The target is thioredoxin from Clostridia: MIAMNSETFNQHVSAGERDVLVEFWAPWCVYCRRIAPALERVAEQYEGALAIGTVNIDEEPLLAAREQIEVIPTLILYRNGKALGSIVAPESKARIEEFIRQTRGA

The starting binder is a nanobody, numbered sequentially along its chain: EVQLQASGGGLVQPGGSLRLSCAASGIVSRIVLQSWYRQAPGKQREVVATINRDGKTKYQDSVEGRFTISRDMAKNTVYLQMNSLKPEDTAVYFCNAFDGASPSTSYWGQGTQVTVSS

Co-folded model of the target and the binder:
């Protein structure tokens, strides 16, 4: 997984060649920390097929604001610089996988 | 739950100054990230300035050096000092705050109009 700042977000999301899943989180968000192992396993499963990054909104608040983040954790799937869909506070690896499949196949 | 009250907007000439205030009430001890946004007519709402729990600030490029976000913890109030105002700063200004709940949710204040006109 890629810890993103504004530059690496632009590289992978705006200029990137493949779909990108981005989690918006913060260190003070307990739920975000609890879901982190599930997201790590998703990243291993999709290695090579889907880029997966994280944005710490405490360190990147302008980026989070531009992406209209109002709840964390929020995961957004991007294609060609555009958000295809988002999910708020997924509870499990299975919910994240379902979100990815439904959003990429829509 | 958090309630935000923004105030201090008005009409000012180019080059002038205004200070916006955003007073927070409710469960304010959980506020962790606070922001000012603005929305000009026909445009999308955009972030202007942010301040995190540690007091670290960040600014949109177009306002850096002219605007200053600050916080008075005793009054639970965030300010936006706007200097060297330009007509393009004309917008409705909104304050926003994230609480530290889990999942964490943000809250919006009512907008306050700023008009910069010669």
């Amino acid at each position: 997984m890629i810890a993103m700042n504004s530059e690496t977000f632009n590289q992978h999301v705006s200029a990137g060649e493949r779909d990108v899943l981005v989690e918006f989180w913060a260190p003070w968000c307990v739920y975000c920390r609890r879901i982190a192992p599930a997201l790590e396993r998703v990243a291993e499963q999709y290695e090579g097929a889907l880029a997966i990054g994280t944005v710490n909104i405490d360190e990147e608040p302008l980026l989070a604001a531009r992406e209209q983040i109002e709840v964390i954790p929020t995961l957004i799937l991007y294609r060609n610089g555009k958000a295809l869909g988002s999910i708020v506070a997924p509870e499990s690896k299975a919910r994240i996988e379902e979100f990815i499949r439904q959003t990429r196949g829509a | 739950e958090v309630q935000l009250q923004a105030s201090g907007g008005g009409l000012v000439q180019p080059g002038g100054s205004l200070r916006l205030s955003c007073a927070a009430s409710g469960i304010v001890s959980r506020i962790v990230l606070q922001s000012w946004y603005r929305q000009a007519p026909g445009k999308q709402r955009e972030v202007v300035a942010t301040i995190n729990r540690d007091g670290k600030t960040k600014y949109q490029d177009s306002v850096e050096g002219r605007f200053t976000i600050s916080r008075d913890m005793a009054k639970n109030t965030v300010y936006l000092q706007m200097n060297s105002l330009k007509p393009e700063d004309t917008a409705v200004y909104f304050c926003n705050a994230f609480d530290g709940a889990s999942p964490s949710t943000s809250y919006w204040g009512q907008g306050t109009q700023v008009t910069v006109s010669s």

All structures and binding effects described here are computed predictions, not measurements.

When V32->R and S104->A are put into the starting binder, predicted affinity rises sharply. Both positions still lie against target W28, and residue 104, in CDR3, keeps its packing and backbone hydrogen bond with target I72. Binder N52 gains a hydrogen bond to target D58. Alanine may suit its nonpolar neighbours better than serine, but neither mutation is tested alone. This design becomes the reference, the best so far, on which further mutations are made and judged.

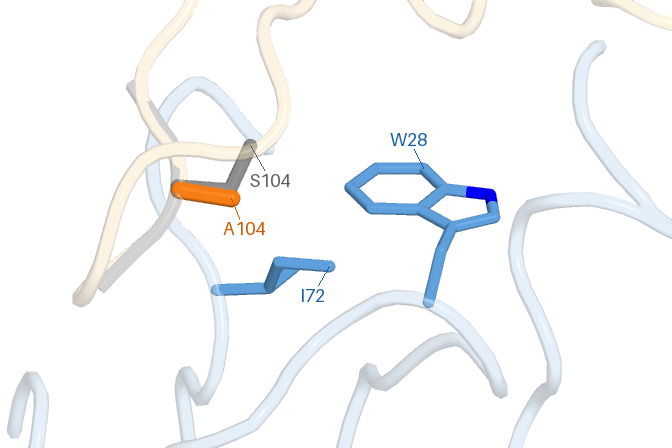
S104->A beside target W28 and I72, with the old side chain gray, the new one orange and target residues blue. The close-ups each come from a single predicted structure, whose polar contacts are dashed; some don't hold up in repeat predictions, and the text doesn't count them.

S106->P makes the reference a worse predicted binder. This CDR3 serine hydrogen-bonds to the backbone of target E70 through both its own backbone and its hydroxyl. Proline, having neither amide hydrogen nor hydroxyl, retains only packing, and binder F98 loses contact with target I69, E70 and V71.

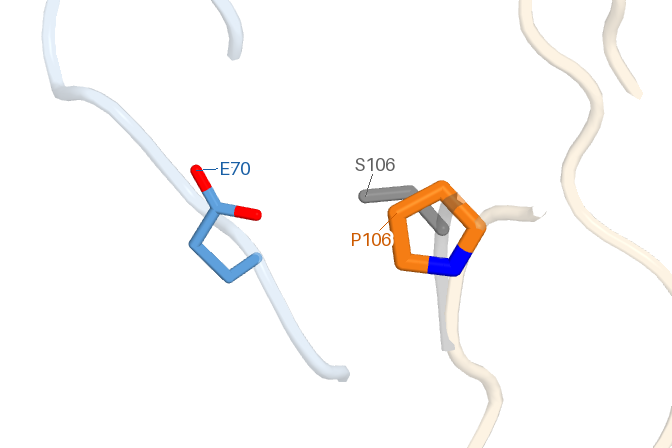
S106->P beside target E70.

If S106->Y is introduced instead, the target is expected to find the binder a much looser partner. Tyrosine keeps the backbone pairing with target E70 and reaches I69, but serine's side-chain bond disappears, and binder L33, F98 and P103 each lose a contact. Backbone pairing thus seems insufficient, and a ring here may disturb the surrounding fit.

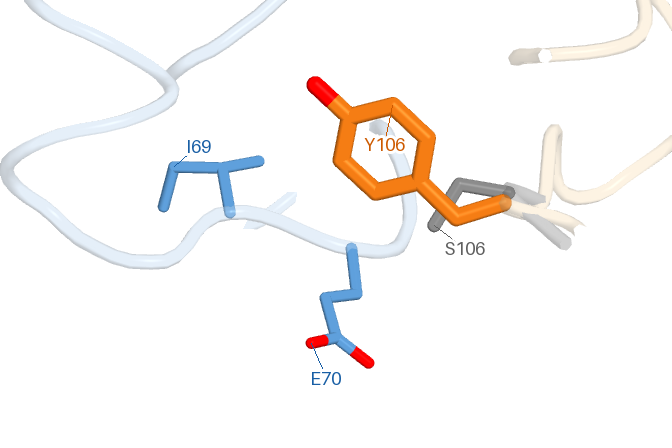
S106->Y beside target I69 and E70.

For predicted binding, F98->L with A104->S is harmful. In CDR3, F98 spans target W28, I57 and I69 through I72, whereas leucine reaches only W28. The restored serine hydrogen-bonds to target I72 but no longer packs against it. Reduced nonpolar contact is a plausible cause, to which either mutation could contribute.

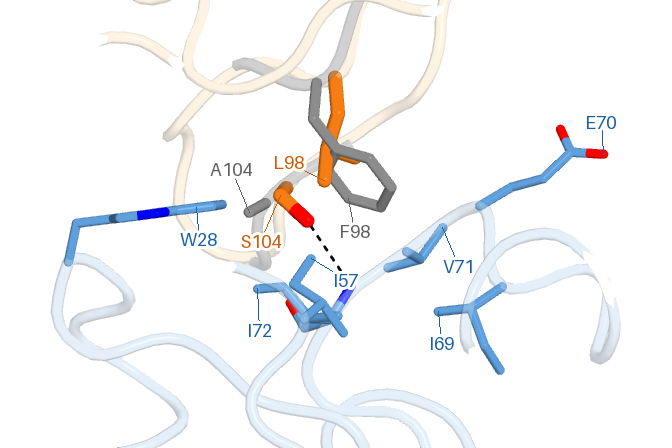
F98->L and A104->S among target W28, I57 and I69 through I72.

The modelled interface with L33->Y, Y59->R and F98->Y is far worse than that of the reference. In CDR1, residue 33 keeps target P61 but loses I57, while residue 59, in CDR2, remains peripheral. Binder Y98 hydrogen-bonds to the backbone of target I69 and E70 but stops packing against I69, V71 and I72, suggesting that polar bonds repay lost packing poorly here.

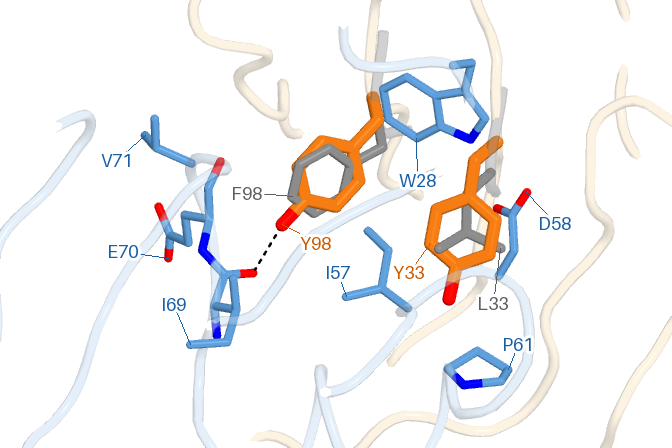
F98->Y and L33->Y with target residues including W28, I57, P61, I69 and E70.

It seems from the prediction that N52->F, K58->N and S106->D are together very unfavorable to binding. The original residues hydrogen-bond to target D58, E59 and E70, respectively. The variant cannot be placed reliably on the target, so its contacts are unknown, although an aspartate near target E70 might be repelled.

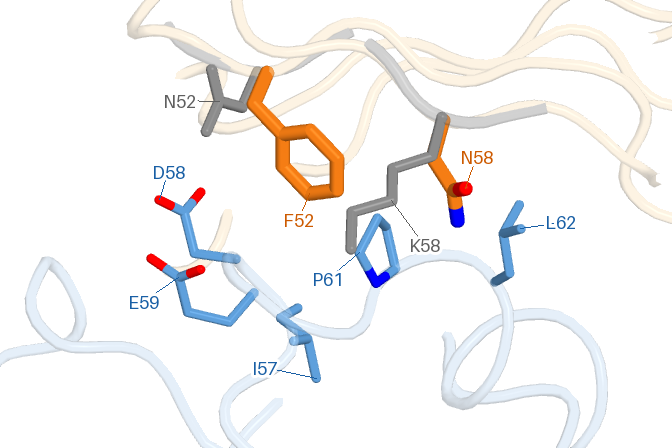
K58->N and N52->F laid onto the reference pose, near target I57, D58, E59, P61 and L62.

When N52->D, F98->Y and A104->T enter the binder, predicted affinity falls steeply. Residue 52, in CDR2, loses its hydrogen bond to target D58 and now shares that residue's negative charge. Tyrosine at 98 again covers less of the target than phenylalanine. Threonine preserves alanine's contacts, but neighbouring P103 loses target V71 and A89. Any of these changes could matter.

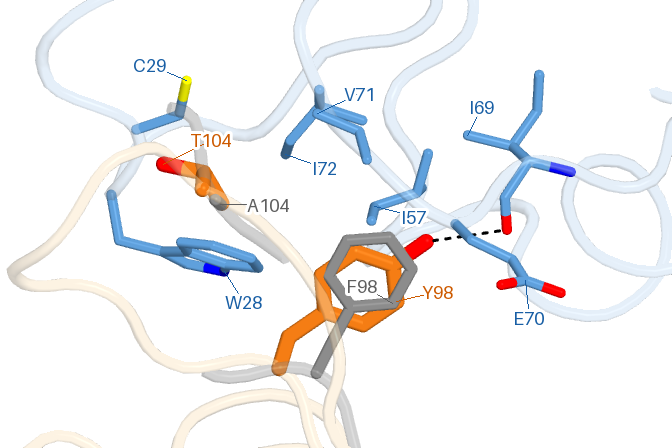
F98->Y and A104->T among target W28, C29, I57 and I69 through I72.

F98->S alone makes the binder far worse in predicted binding. No dependable pose emerges for this design. A small hydroxyl side chain presumably cannot replace a ring that bridges target W28, I57 and I69 through I72, which points to position 98 as a hydrophobic anchor.

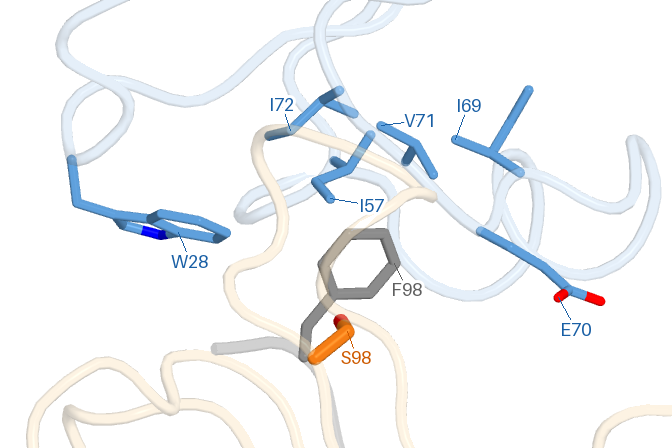
F98->S laid onto the reference pose, among target W28, I57 and I69 through I72.

If D99->Y, G100->Y and A104->L are engineered into CDR3, a much looser complex is predicted. Binder residues 99 and 100 originally just graze target W28. Afterwards Y99 has no stable partner, Y100 meets target V30, and L104 adds target C29 to alanine's contacts. These gains do not explain the decline, though the loop may accommodate so much bulk poorly.

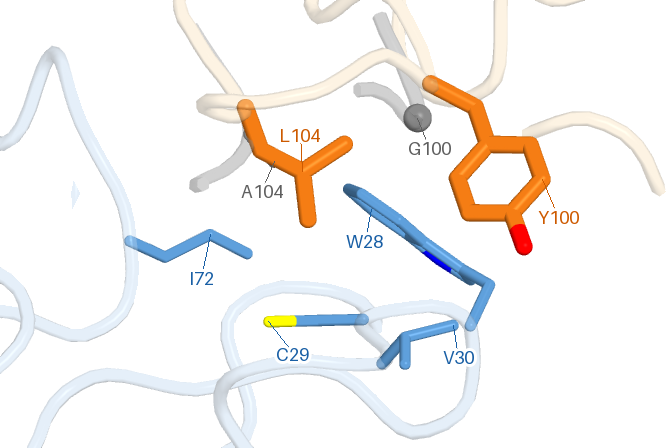
A104->L and G100->Y near target W28, C29, V30 and I72.

For binding to the target, G100->A is predicted to be beneficial. Both residues only brush target W28, so the contacts offer no clear explanation. Alanine allows fewer backbone conformations than glycine and may steady CDR3 in its bound shape. The mutation is carried into the new reference.

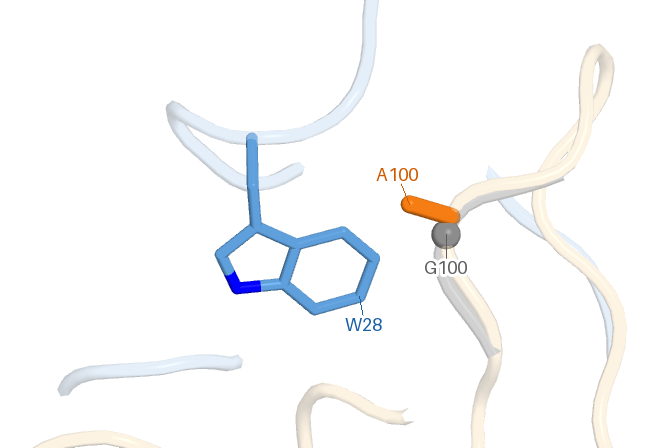
G100->A beside target W28.

With F98->W, S102->D and T105->V, the computed interface is better than that of the reference. Tryptophan covers the same target residues as phenylalanine with a larger ring system. Residue 102, formerly at the margin, now rests against target Y31 and forms a salt bridge with R34. Valine, a nonpolar counterpart of threonine, turns a glancing contact with target V71 into packing. Binder S106 keeps only its backbone bond to target E70. All three mutations pass into the reference, their individual shares unresolved by this design.

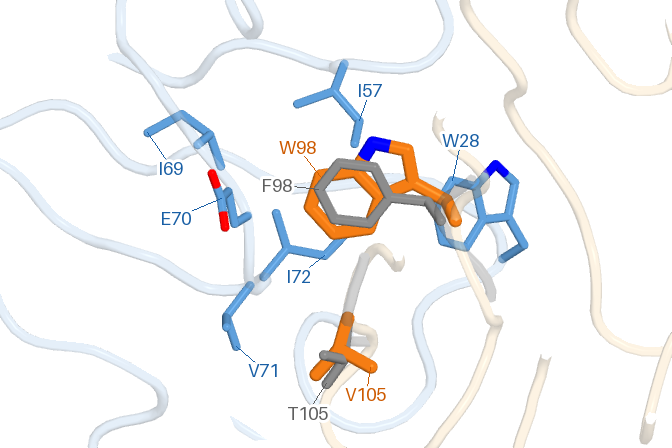
F98->W and T105->V among target W28, I57 and I69 through I72.

Placed in this reference, K58->H and S106->Y appear strongly unfavorable to modelled binding. Histidine preserves the CDR2 lysine's contacts with target E59, P61 and L62, but is mostly uncharged beside an acidic stretch. Tyrosine packs against target E70 while binder W108 ceases to, and binder N52 loses its bond to target D58. The earlier result for S106->Y alone makes tyrosine a likely contributor.

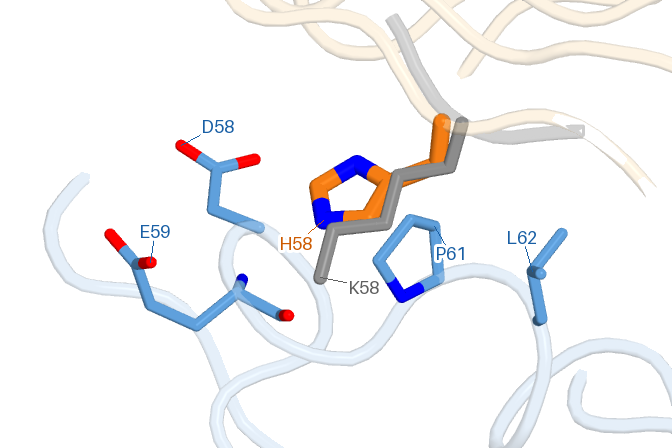
K58->H near target D58, E59, P61 and L62.

When Y59->G and S106->E are put into the binder, expected affinity falls. Residue 59 hardly meets target L62 in either form, though glycine could loosen the binder's own structure. Glutamate keeps the backbone bond at 106 but brings a like charge against target E70, which again loses its packing with binder W108.

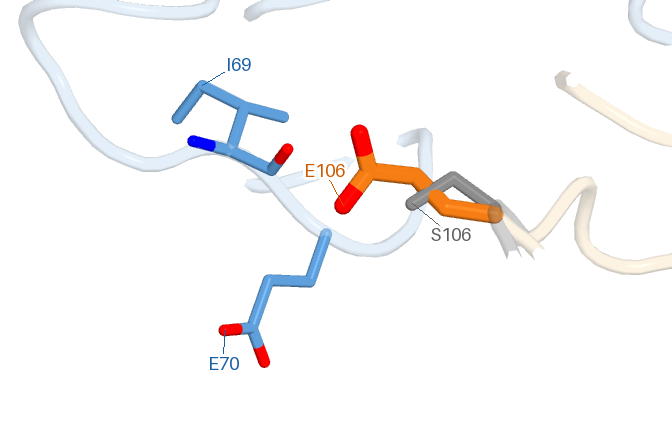
S106->E beside target I69 and E70.

Together, L33->F, Y59->P and A104->V make predicted binding much worse. Phenylalanine adds target W28 to the contacts at 33, valine adds target C29, and proline stays peripheral. However, binder W98 loses target W28, and binder K56 loses its salt bridge to target E59. The larger side chains may gain their contacts at the expense of more useful ones.

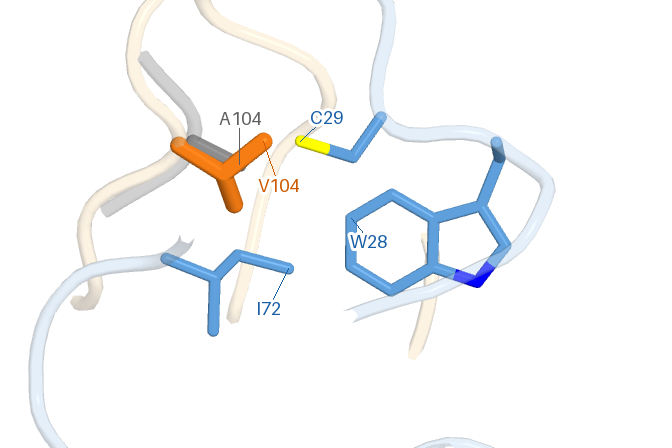
A104->V beside target W28, C29 and I72.

If K58->M and P103->S are introduced, the binder is predicted to be a looser partner. Methionine retains packing against target P61 and L62 but cannot make lysine's hydrogen bond to the E59 backbone. Serine trades proline's contacts with target V71 and A89 for a bond to the I72 backbone. Binder D102 gains backbone bonds but loses its salt bridge to target R34, suggesting a rearranged loop.

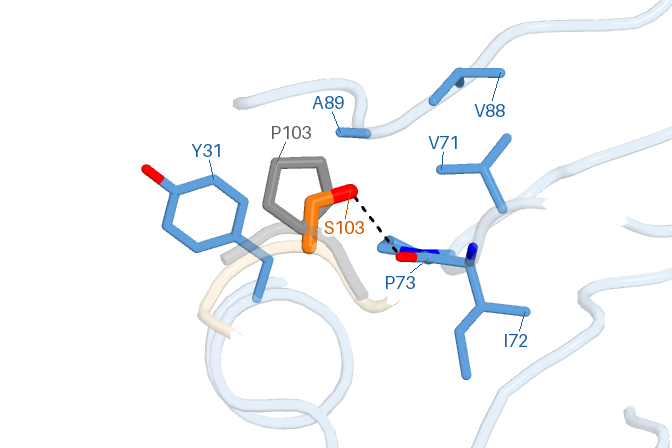
P103->S among target Y31, V71, I72, P73, V88 and A89.

For computed binding, D102->G is harmful. Glycine gives up the salt bridge with target R34 and scarcely reaches Y31, while binder P103 loses target A89. This single mutation supports a role for the aspartate, whether through charge pairing, packing or a less flexible backbone.

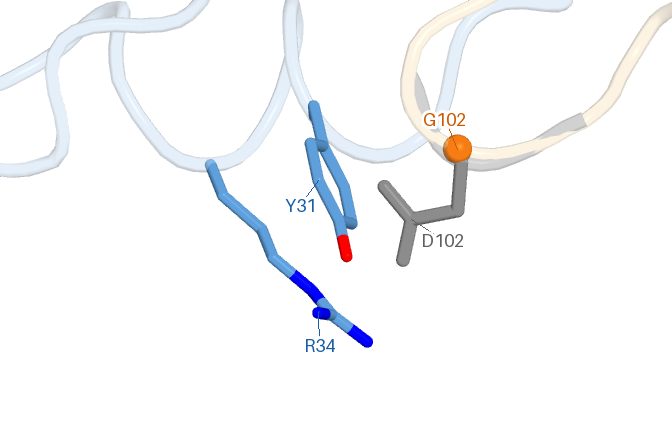
D102->G beside target Y31 and R34.

The predicted interface with N52->H and A104->M is far poorer than that of the reference. Histidine keeps asparagine's contacts with target D58. Methionine, however, leaves target W28 and I72 for Y31 and A89, giving up the backbone bond, and the salt bridges to target E59 and R34 both disappear. The long side chain probably does not fit where alanine sits.

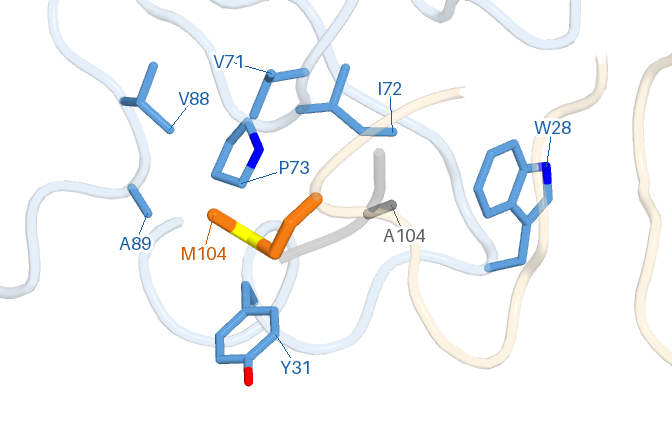
A104->M with target residues including W28, Y31, I72 and A89.

The best design overall carries V32->R, F98->W, G100->A, S102->D, S104->A and T105->V. Its interface is modelled with confidence, and it is predicted to bind far better than the starting nanobody.

Its sequence is: EVQLQASGGGLVQPGGSLRLSCAASGIVSRIRLQSWYRQAPGKQREVVATINRDGKTKYQDSVEGRFTISRDMAKNTVYLQMNSLKPEDTAVYFCNAWDAADPAVSYWGQGTQVTVSS

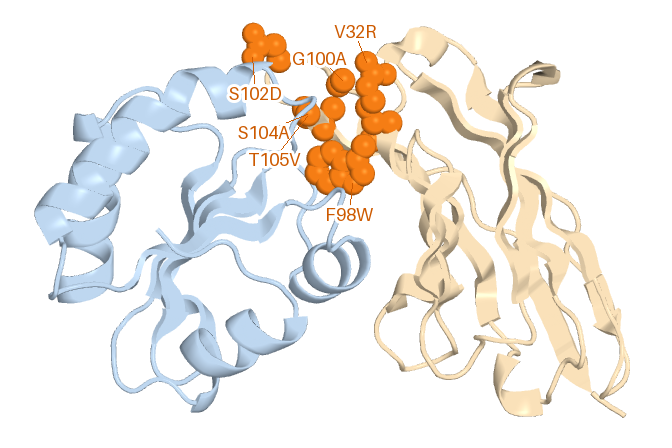
The final complex, with the target pale blue, the binder pale orange and side chains that differ from the start as orange spheres.

Against this thioredoxin, the predictions favor a CDR3 that combines a large hydrophobic anchor with compact neighbours. Binder position 98 is best filled by tryptophan or phenylalanine, spread across target W28, I57 and I69 through I72. Alanine at 104 and serine at 106 pair with the backbone of target I72 and E70, proline at 103 and valine at 105 cover target V71, and aspartate at 102 complements target R34. Alanine is preferred to glycine at 100. Outside CDR3, the favored design sets binder R32 against target W28 and binder L33 against target I57 and P61, while binder N52, K56 and K58 offer hydrogen bonds and positive charge to target D58 and E59, although none of these binder positions is tested alone.

The predictions disfavor serine at binder position 98, glycine at 102, and proline or tyrosine at 106. With less certainty, because the evidence comes from combined mutations, they also argue against leucine or tyrosine at 98, anything larger than alanine at 104, aromatic residues at 33, and acidic side chains facing target D58 or E70.